Student: The target is a dual specificity protein phosphatase family protein from Bacillales: MNIVEMIPHQLYIGGKIKNSDLEFIYNHITAIINLRTEPDLLPFNFNQIVMVWTPLTISSTPGVNWTIKMTKLISRLIDSKHIVFLHDTIGIQRLGFVITAFYMYRFNLTRDQALALIRQKKSNINPPENYMNLLLEFEATLQRS

The starting antibody Fv, numbered sequentially along each chain, is: VH: QVQLVQSGAEVKKPGSSVKVSCKASGYTFGDKKTHWVRQAPGQGLEWIGYIIPAVGLIEYNQKFKDKATITADESTNTAYMELSSLRSEDTAVYYCARQKRRIDYWGQGTLVTVSS VL: DIQMTQSPSTLSASVGDRVTITCSASSSLSFIHWYQQKPGKAPKLLIYTTSKLQSGVPARFSGSGSGTEFTLTISSLQPDDFATYYCHQGLSLPLTFGQGTKVEVK

Predicted structure:
Amino acid sequence: MNIVEMIPHQLYIGGKIKNSDLEFIYNHITAIINLRTEPDLLPFNFNQIVMVWTPLTISSTPGVNWTIKMTKLISRLIDSKHIVFLHDTIGIQRLGFVITAFYMYRFNLTRDQALALIRQKKSNINPPENYMNLLLEFEATLQRS
Amino acid sequence: QVQLVQSGAEVKKPGSSVKVSCKASGYTFGDKKTHWVRQAPGQGLEWIGYIIPAVGLIEYNQKFKDKATITADESTNTAYMELSSLRSEDTAVYYCARQKRRIDYWGQGTLVTVSS
Amino acid sequence: DIQMTQSPSTLSASVGDRVTITCSASSSLSFIHWYQQKPGKAPKLLIYTTSKLQSGVPARFSGSGSGTEFTLTISSLQPDDFATYYCHQGLSLPLTFGQGTKVEVK
């Protein structure tokens, strides 16, 4: 299955949306966050799904301020009772950065605590090295808040 | 109104066990850390561990790893701490406390007395 | 483990006095927190992130410091301020508290 449940009834993660995912998304997802550099092109017969497109690249990081805004956005969607699907292309690298940052923010965890916890559900999560360094910067920022 | 209400005082024999409860209200219990802290008579505060119920993460002070077992039930918004193989030096007030960014709300404490 | 050592252990003071409590950490910390505890009561958060007052805490309380040395100051002691004060680090596991400073009536 391309879609992994991280937090029941709140948060799901995966790669690029495939036709085989559409029934699950239709029945269970109310907000989609797309981290790919390309939009989700397939039309969805879902007039009520919140669509958020926030592209990331592997080669450069978006910075701490972007990370703060993204983790707050995910938290606001969940607190508003949305069921969020967060995805990139493969579901490993950029997704790995964002889901780790979200766990750090939401559950007040260090980078390494968050990664260990996330990898229990999706063991191949692996943010690129530049993003791993950004997560340390984010950790320091969270500690001061 | 954030509130943590703990179970009542306990008097126990050495070698027995006790389970202290901590019922949370006024906030989203599952995604916050619930800490356990002890205070022996006339002594300071000593951190035991915490749980994040929504993700099942439990962290222990290594000193208490073989003494305390922390659990939670999200359906009742209740955290638990069980102390095993009780000894007289386990006599203390045991607090639960909530952490949002920092530990900001505490239960009223549960006195556990271990005497023969 | 990061040890937190408070000074003094006990402090006798009168209403109106300026009270200063210090907390020394065994390793550098980005910040600490301060708690107040009255007999038979749970601790209460006073100051977080070294210097920021928790909601409802009177302005006579202040905190400062960096690195390994931190202070709590009560500018003019009031009757409600006789209590035990604890510094706390929440940055490194295991979490630790100072041994406490009892502020009592002179």

Where do they meet?

Tutor: At a mostly helical site. On the target, R106 forms a salt bridge with heavy D31, N108 hydrogen-bonds with heavy K33 and R101, Q113 with heavy Y50, and the S145 backbone with heavy R102. Heavy I52 and V55 cover a hydrophobic patch of target F107, L109 and L117, while light F31 and L91 rest against target Q143. Nothing here is measured: structures are computed, and each effect is called from a model's assessment of the interface.

Student: The first round is light T49Q, in CDR-L2. Is it predicted to hold on as well as the start?

Tutor: Yes, and even better. Threonine only grazes target R144. Glutamine packs against it and hydrogen-bonds to the backbone of target Q143, R144 and S145, though light F31 loses its packing on R144. The longer amide probably supplies the reach. This becomes the parent, the best design so far, on which the next substitution is made.

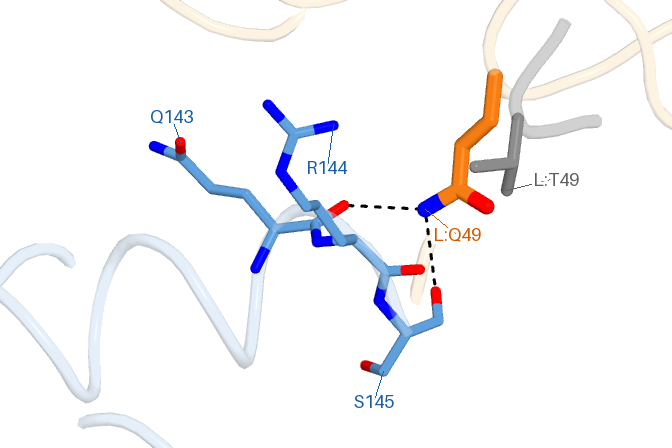
Light T49Q beside target Q143, R144 and S145, with the old side chain gray, the new one orange and target residues blue. Each close-up shows one of several predicted models, with close polar atoms joined by dashes; the text follows the consensus of the predictions, so the two can differ.

Student: Is predicted binding better after heavy L57V, in CDR-H2?

Tutor: No, it's far worse. Both side chains pack on target L117, but hydrogen bonds from heavy Y50 to target Q113 and heavy R101 to target N108 disappear. Valine branches next to the backbone, which may unsettle its neighbors. The parent stays.

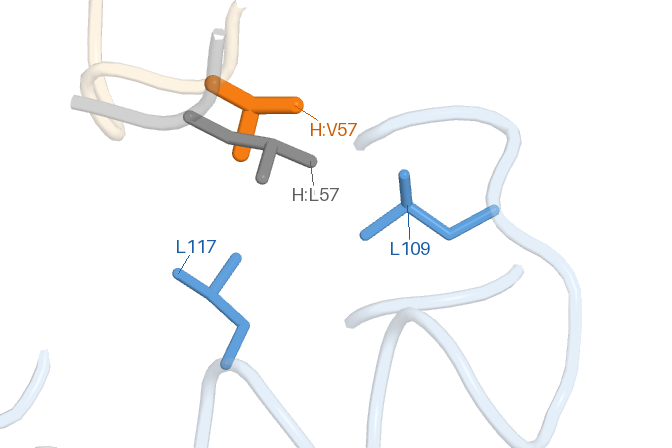
Heavy L57V with target L109 and L117.

Student: What does heavy Y50R, in the same loop, do to predicted affinity?

Tutor: It falls sharply. Tyrosine hydrogen-bonds to target Q113, whereas with arginine the model cannot place the antibody reliably. A flexible, charged chain may be a poor stand-in for a hydroxyl held on a rigid ring.

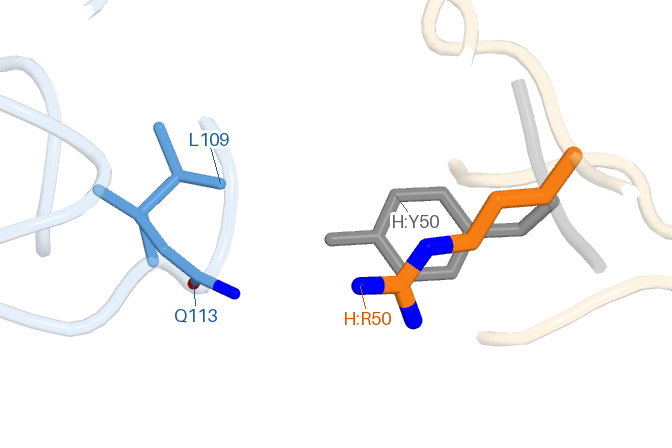
Heavy Y50R with target L109 and Q113.

Student: Is heavy R102Q, in CDR-H3, expected to bind less well than the parent?

Tutor: Yes, weaker binding is predicted. Arginine hydrogen-bonds to the backbone of target S145, while glutamine finds no lasting partner, perhaps being too short. Light Q49 also stops packing on target R144, and heavy D31 sits near the like-charged target D79.

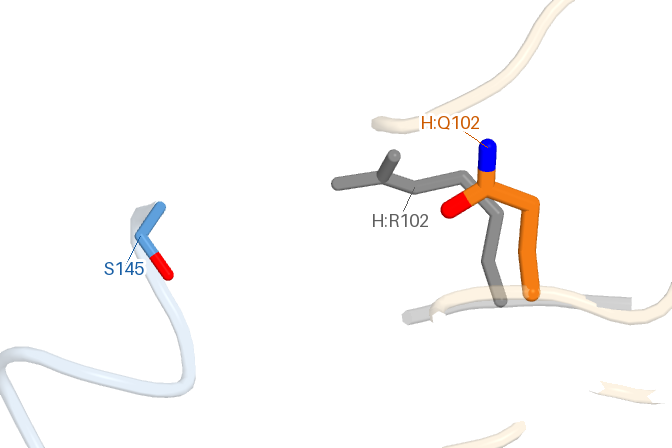
Heavy R102Q with target S145.

Student: Is heavy Y50N with heavy R101N, in CDR-H3, predicted to bind better or worse than the parent?

Tutor: Much worse, the model predicts. In the parent, tyrosine bonds to target Q113, and arginine to target N108 through both backbone and side chain. The variant has no trustworthy docking arrangement. Both side chains get shorter, but the blame can't be divided.

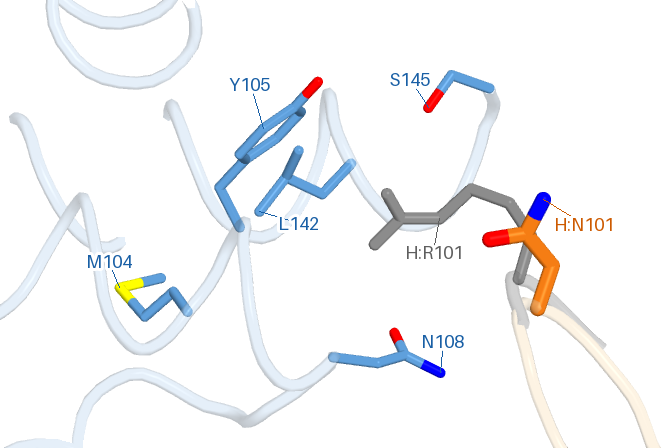
Heavy R101N with target M104, Y105, N108, L142 and S145.

Student: Is light L93M, in CDR-L3, expected to hold on as well?

Tutor: Yes, about as well. Leucine and methionine both just brush target Q113, so this looks like a peripheral position tolerating a similar hydrophobic residue. The parent keeps leucine.

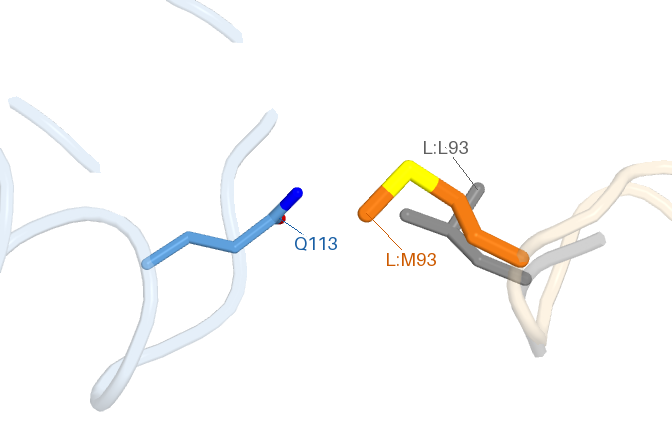
Light L93M with target Q113.

Student: Does light L91F, in that loop too, improve predicted binding?

Tutor: No, it's worse. Leucine makes only glancing contact with target Q143 in the parent, and so does phenylalanine. The ring adds bulk without adding packing, but the contacts don't explain the drop.

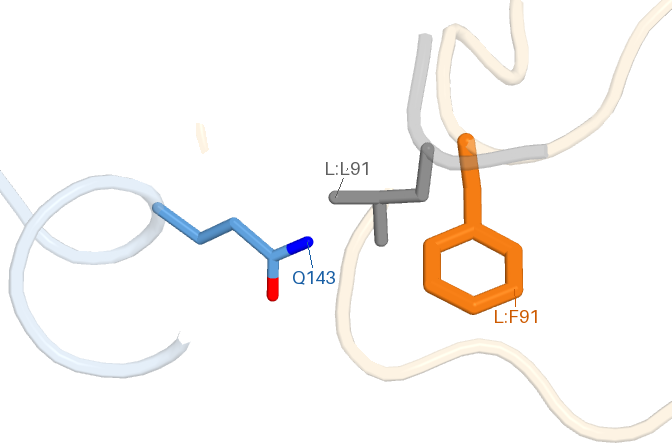
Light L91F with target Q143.

Student: Describe the change in predicted affinity from heavy I52T, in CDR-H2.

Tutor: It drops steeply. Threonine packs on target F107 as isoleucine does. Heavy K33 gains a hydrogen bond to that residue's backbone, while heavy R101 loses one to target N108. Plausibly, a smaller, polar side chain covers the aromatic ring less well.

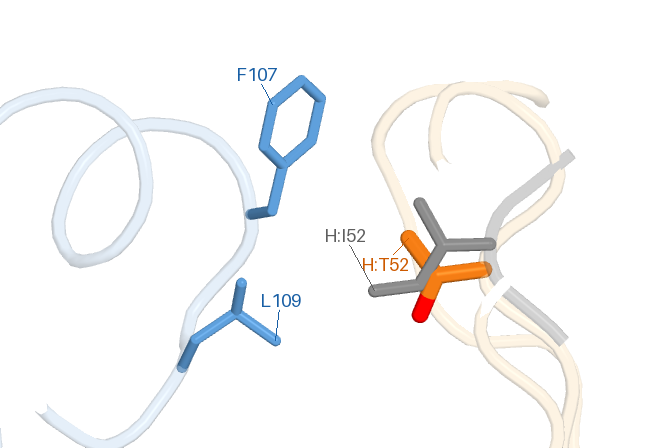
Heavy I52T with target F107 and L109.

Student: Is heavy K33E, in CDR-H1, plus heavy Y50Q expected to bind less well?

Tutor: Yes, far weaker binding is predicted. The parent's lysine packs on target N108 and bonds to its backbone, and its tyrosine bonds to target Q113. The variant yields no dependable placement. Glutamate cannot donate a hydrogen bond as lysine does, but the tyrosine change could also be responsible.

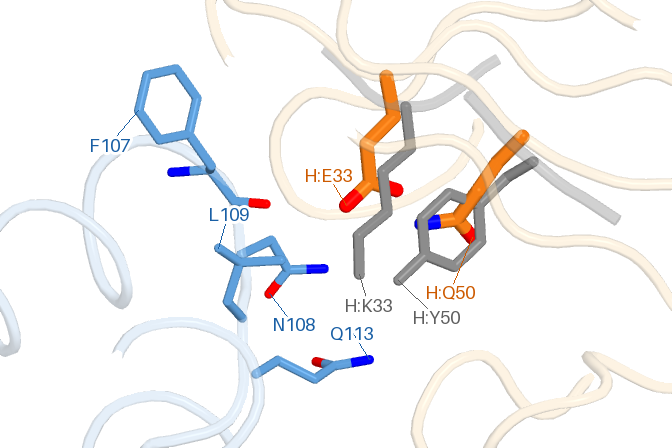
Heavy K33E and Y50Q with target F107, N108, L109 and Q113.

Student: Is heavy A54R, in CDR-H2, predicted to bind better or worse?

Tutor: Better, and it becomes the parent. Alanine hardly reaches target F107, while arginine packs on both F107 and target I7. Its long hydrocarbon stem probably matters, since no salt bridge appears. Heavy R101 loses a hydrogen bond to target N108, so that loss alone needn't sink a design.

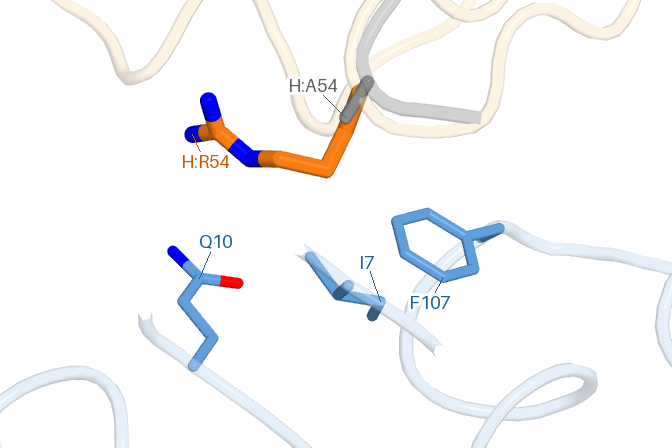
Heavy A54R with target I7, Q10 and F107.

Student: In the model, does heavy Y50W hold on as well as this parent?

Tutor: No, less well. The hydrogen bond to target Q113 gives way to faint contact with Q113 and target L109, and heavy V55 comes off target Y103. An aromatic ring alone seems insufficient.

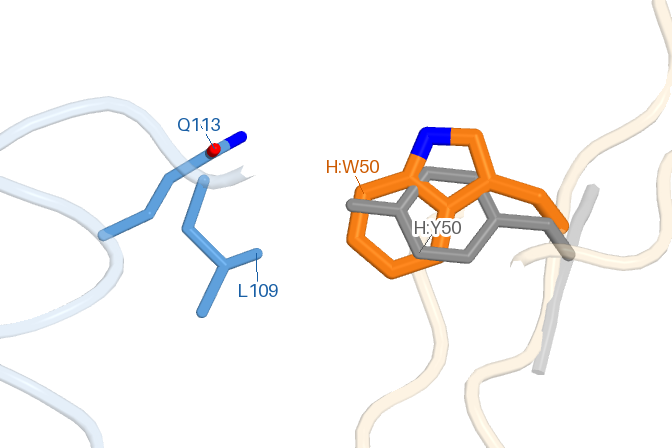
Heavy Y50W with target L109 and Q113.

Student: Is computed binding better with heavy R54Y and light Q49N together?

Tutor: No, it's worse. Tyrosine only skims target Q10 and F107, giving up arginine's packing on I7 and F107. At light 49, the backbone bonds shift from target Q143 and S145 to R144 and S145. Either change could be the cause.

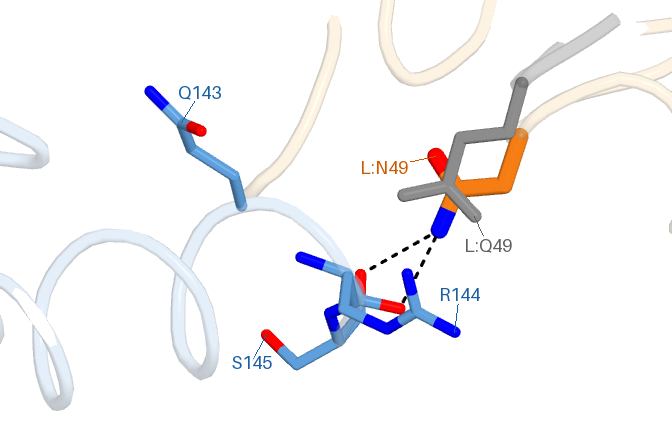
Light Q49N with target Q143, R144 and S145.

Student: How does predicted affinity respond to heavy I52W with light K52P, in CDR-L2?

Tutor: It plunges. In the parent, isoleucine packs on target F107 and lysine scarcely meets target R144. The variant has no credible modelled fit. Tryptophan might crowd the patch, or proline might distort its loop; the pairing leaves that open.

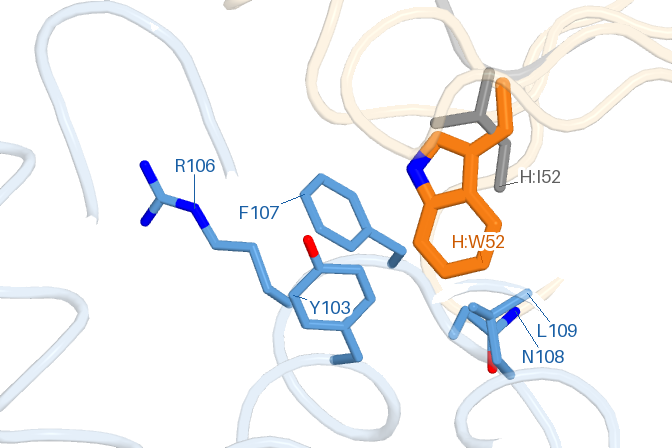
Heavy I52W, laid onto the parent's pose, with target Y103, R106, F107, N108 and L109.

Student: Is heavy D31S, in CDR-H1, with light L91Q expected to bind less well than the parent?

Tutor: Yes, predicted binding is much weaker. Serine packs on target F107 and removes the like-charge pairing with target D79, but forfeits the salt bridge to target R106. Glutamine loses leucine's slight contact with target Q143. Heavy R54 also leaves target F107, and heavy V55 leaves target Y103. The salt bridge is a likely factor, though it isn't tested alone.

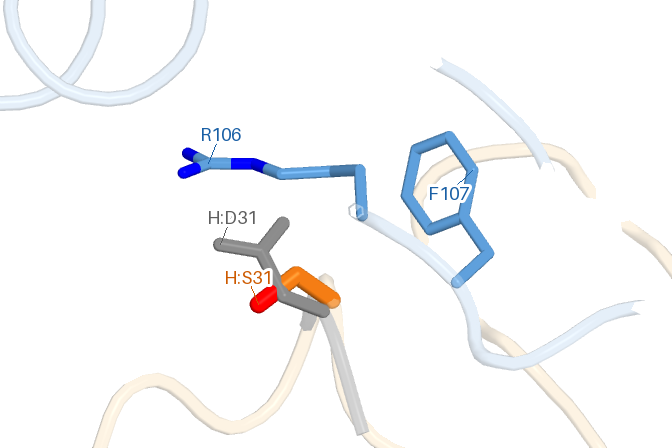
Heavy D31S with target R106 and F107.

Student: Would heavy Y50L with heavy R54V bind better or worse in the model?

Tutor: Worse than the parent. Leucine has no hydroxyl for target Q113 and makes no consistent contact. Valine keeps target F107 but misses I7. Each gives something up, so either may contribute.

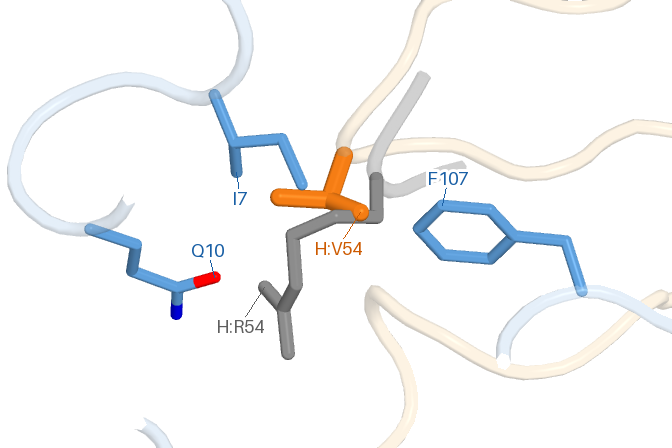
Heavy R54V with target I7, Q10 and F107.

Student: Is heavy L57I predicted to hold on as well?

Tutor: No, far less well. Isoleucine packs on target L109 and L117, which leucine only grazes in this parent, and new hydrogen bonds join heavy R54 to target Q10 and heavy R101 to target S145. Yet heavy Y50 loses target Q113, and heavy V55 loses target Y103. Valine here also breaks the tyrosine's bond, suggesting that branching beside the backbone is the trouble.

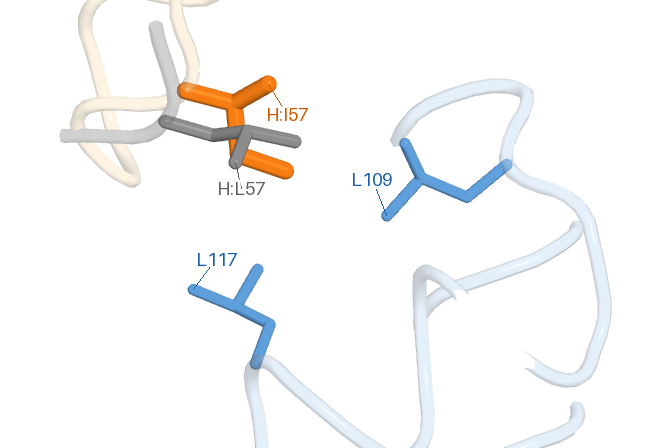
Heavy L57I with target L109 and L117.

Student: Is predicted binding better after heavy Q99N, in CDR-H3, with light F31L, in CDR-L1?

Tutor: Better, yes, and both are kept. Asparagine hydrogen-bonds to target N108, which glutamine only brushes, and leucine packs on target Q143 as phenylalanine does. Heavy R101 regains its bond to N108, and light S30 gains one to Q143. Smaller side chains may let the loops settle, but neither substitution can be credited alone.

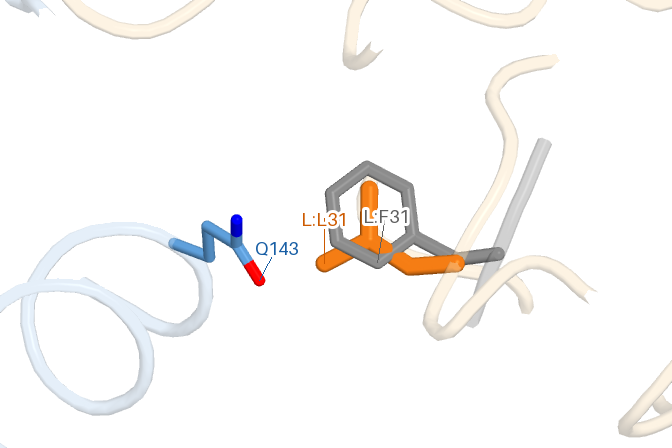
Light F31L with target Q143.

Student: Which design is best overall?

Tutor: That one, carrying light T49Q and F31L with heavy A54R and Q99N. Its interface is confidently modelled, and it is predicted to bind far better than the start. Its sequence is: VH: QVQLVQSGAEVKKPGSSVKVSCKASGYTFGDKKTHWVRQAPGQGLEWIGYIIPRVGLIEYNQKFKDKATITADESTNTAYMELSSLRSEDTAVYYCARNKRRIDYWGQGTLVTVSS VL: DIQMTQSPSTLSASVGDRVTITCSASSSLSLIHWYQQKPGKAPKLLIYQTSKLQSGVPARFSGSGSGTEFTLTISSLQPDDFATYYCHQGLSLPLTFGQGTKVEVK

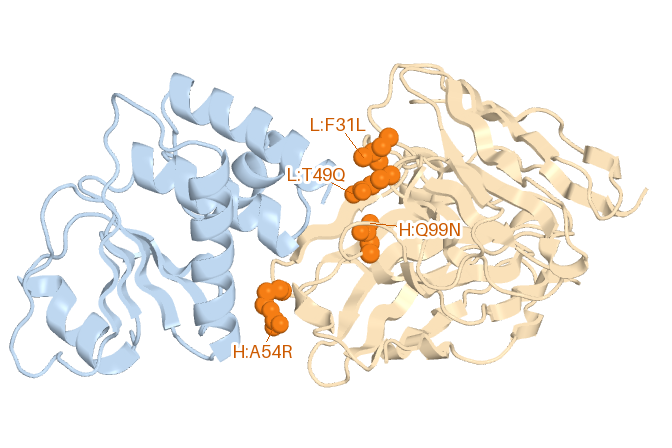
The final complex, target pale blue and binder pale orange, with side chains that differ from the start as orange spheres.

Student: What does this target want from a binder?

Tutor: The predictions favor hydrophobic cover over target I7, Y103, F107, L109 and L117, supplied by heavy I52, V55, L57 and the long stem of R54. Around it they favor precisely placed polar partners: heavy Y50 for target Q113, heavy D31 for target R106, and heavy K33, N99, R101 and the K100 backbone for target N108, although several of these are changed only in pairs or not at all. At the target's C-terminal end, they favor long hydrogen-bond donors, light Q49 and heavy R102, reaching the backbone, with light S30, L31 and L91 around target Q143.

They disfavor replacing heavy Y50, putting valine or isoleucine at heavy 57, making heavy 52 small and polar, shortening heavy R102 to glutamine, or putting phenylalanine at light 91. New contacts look worthwhile mainly when the bond between heavy Y50 and target Q113 survives.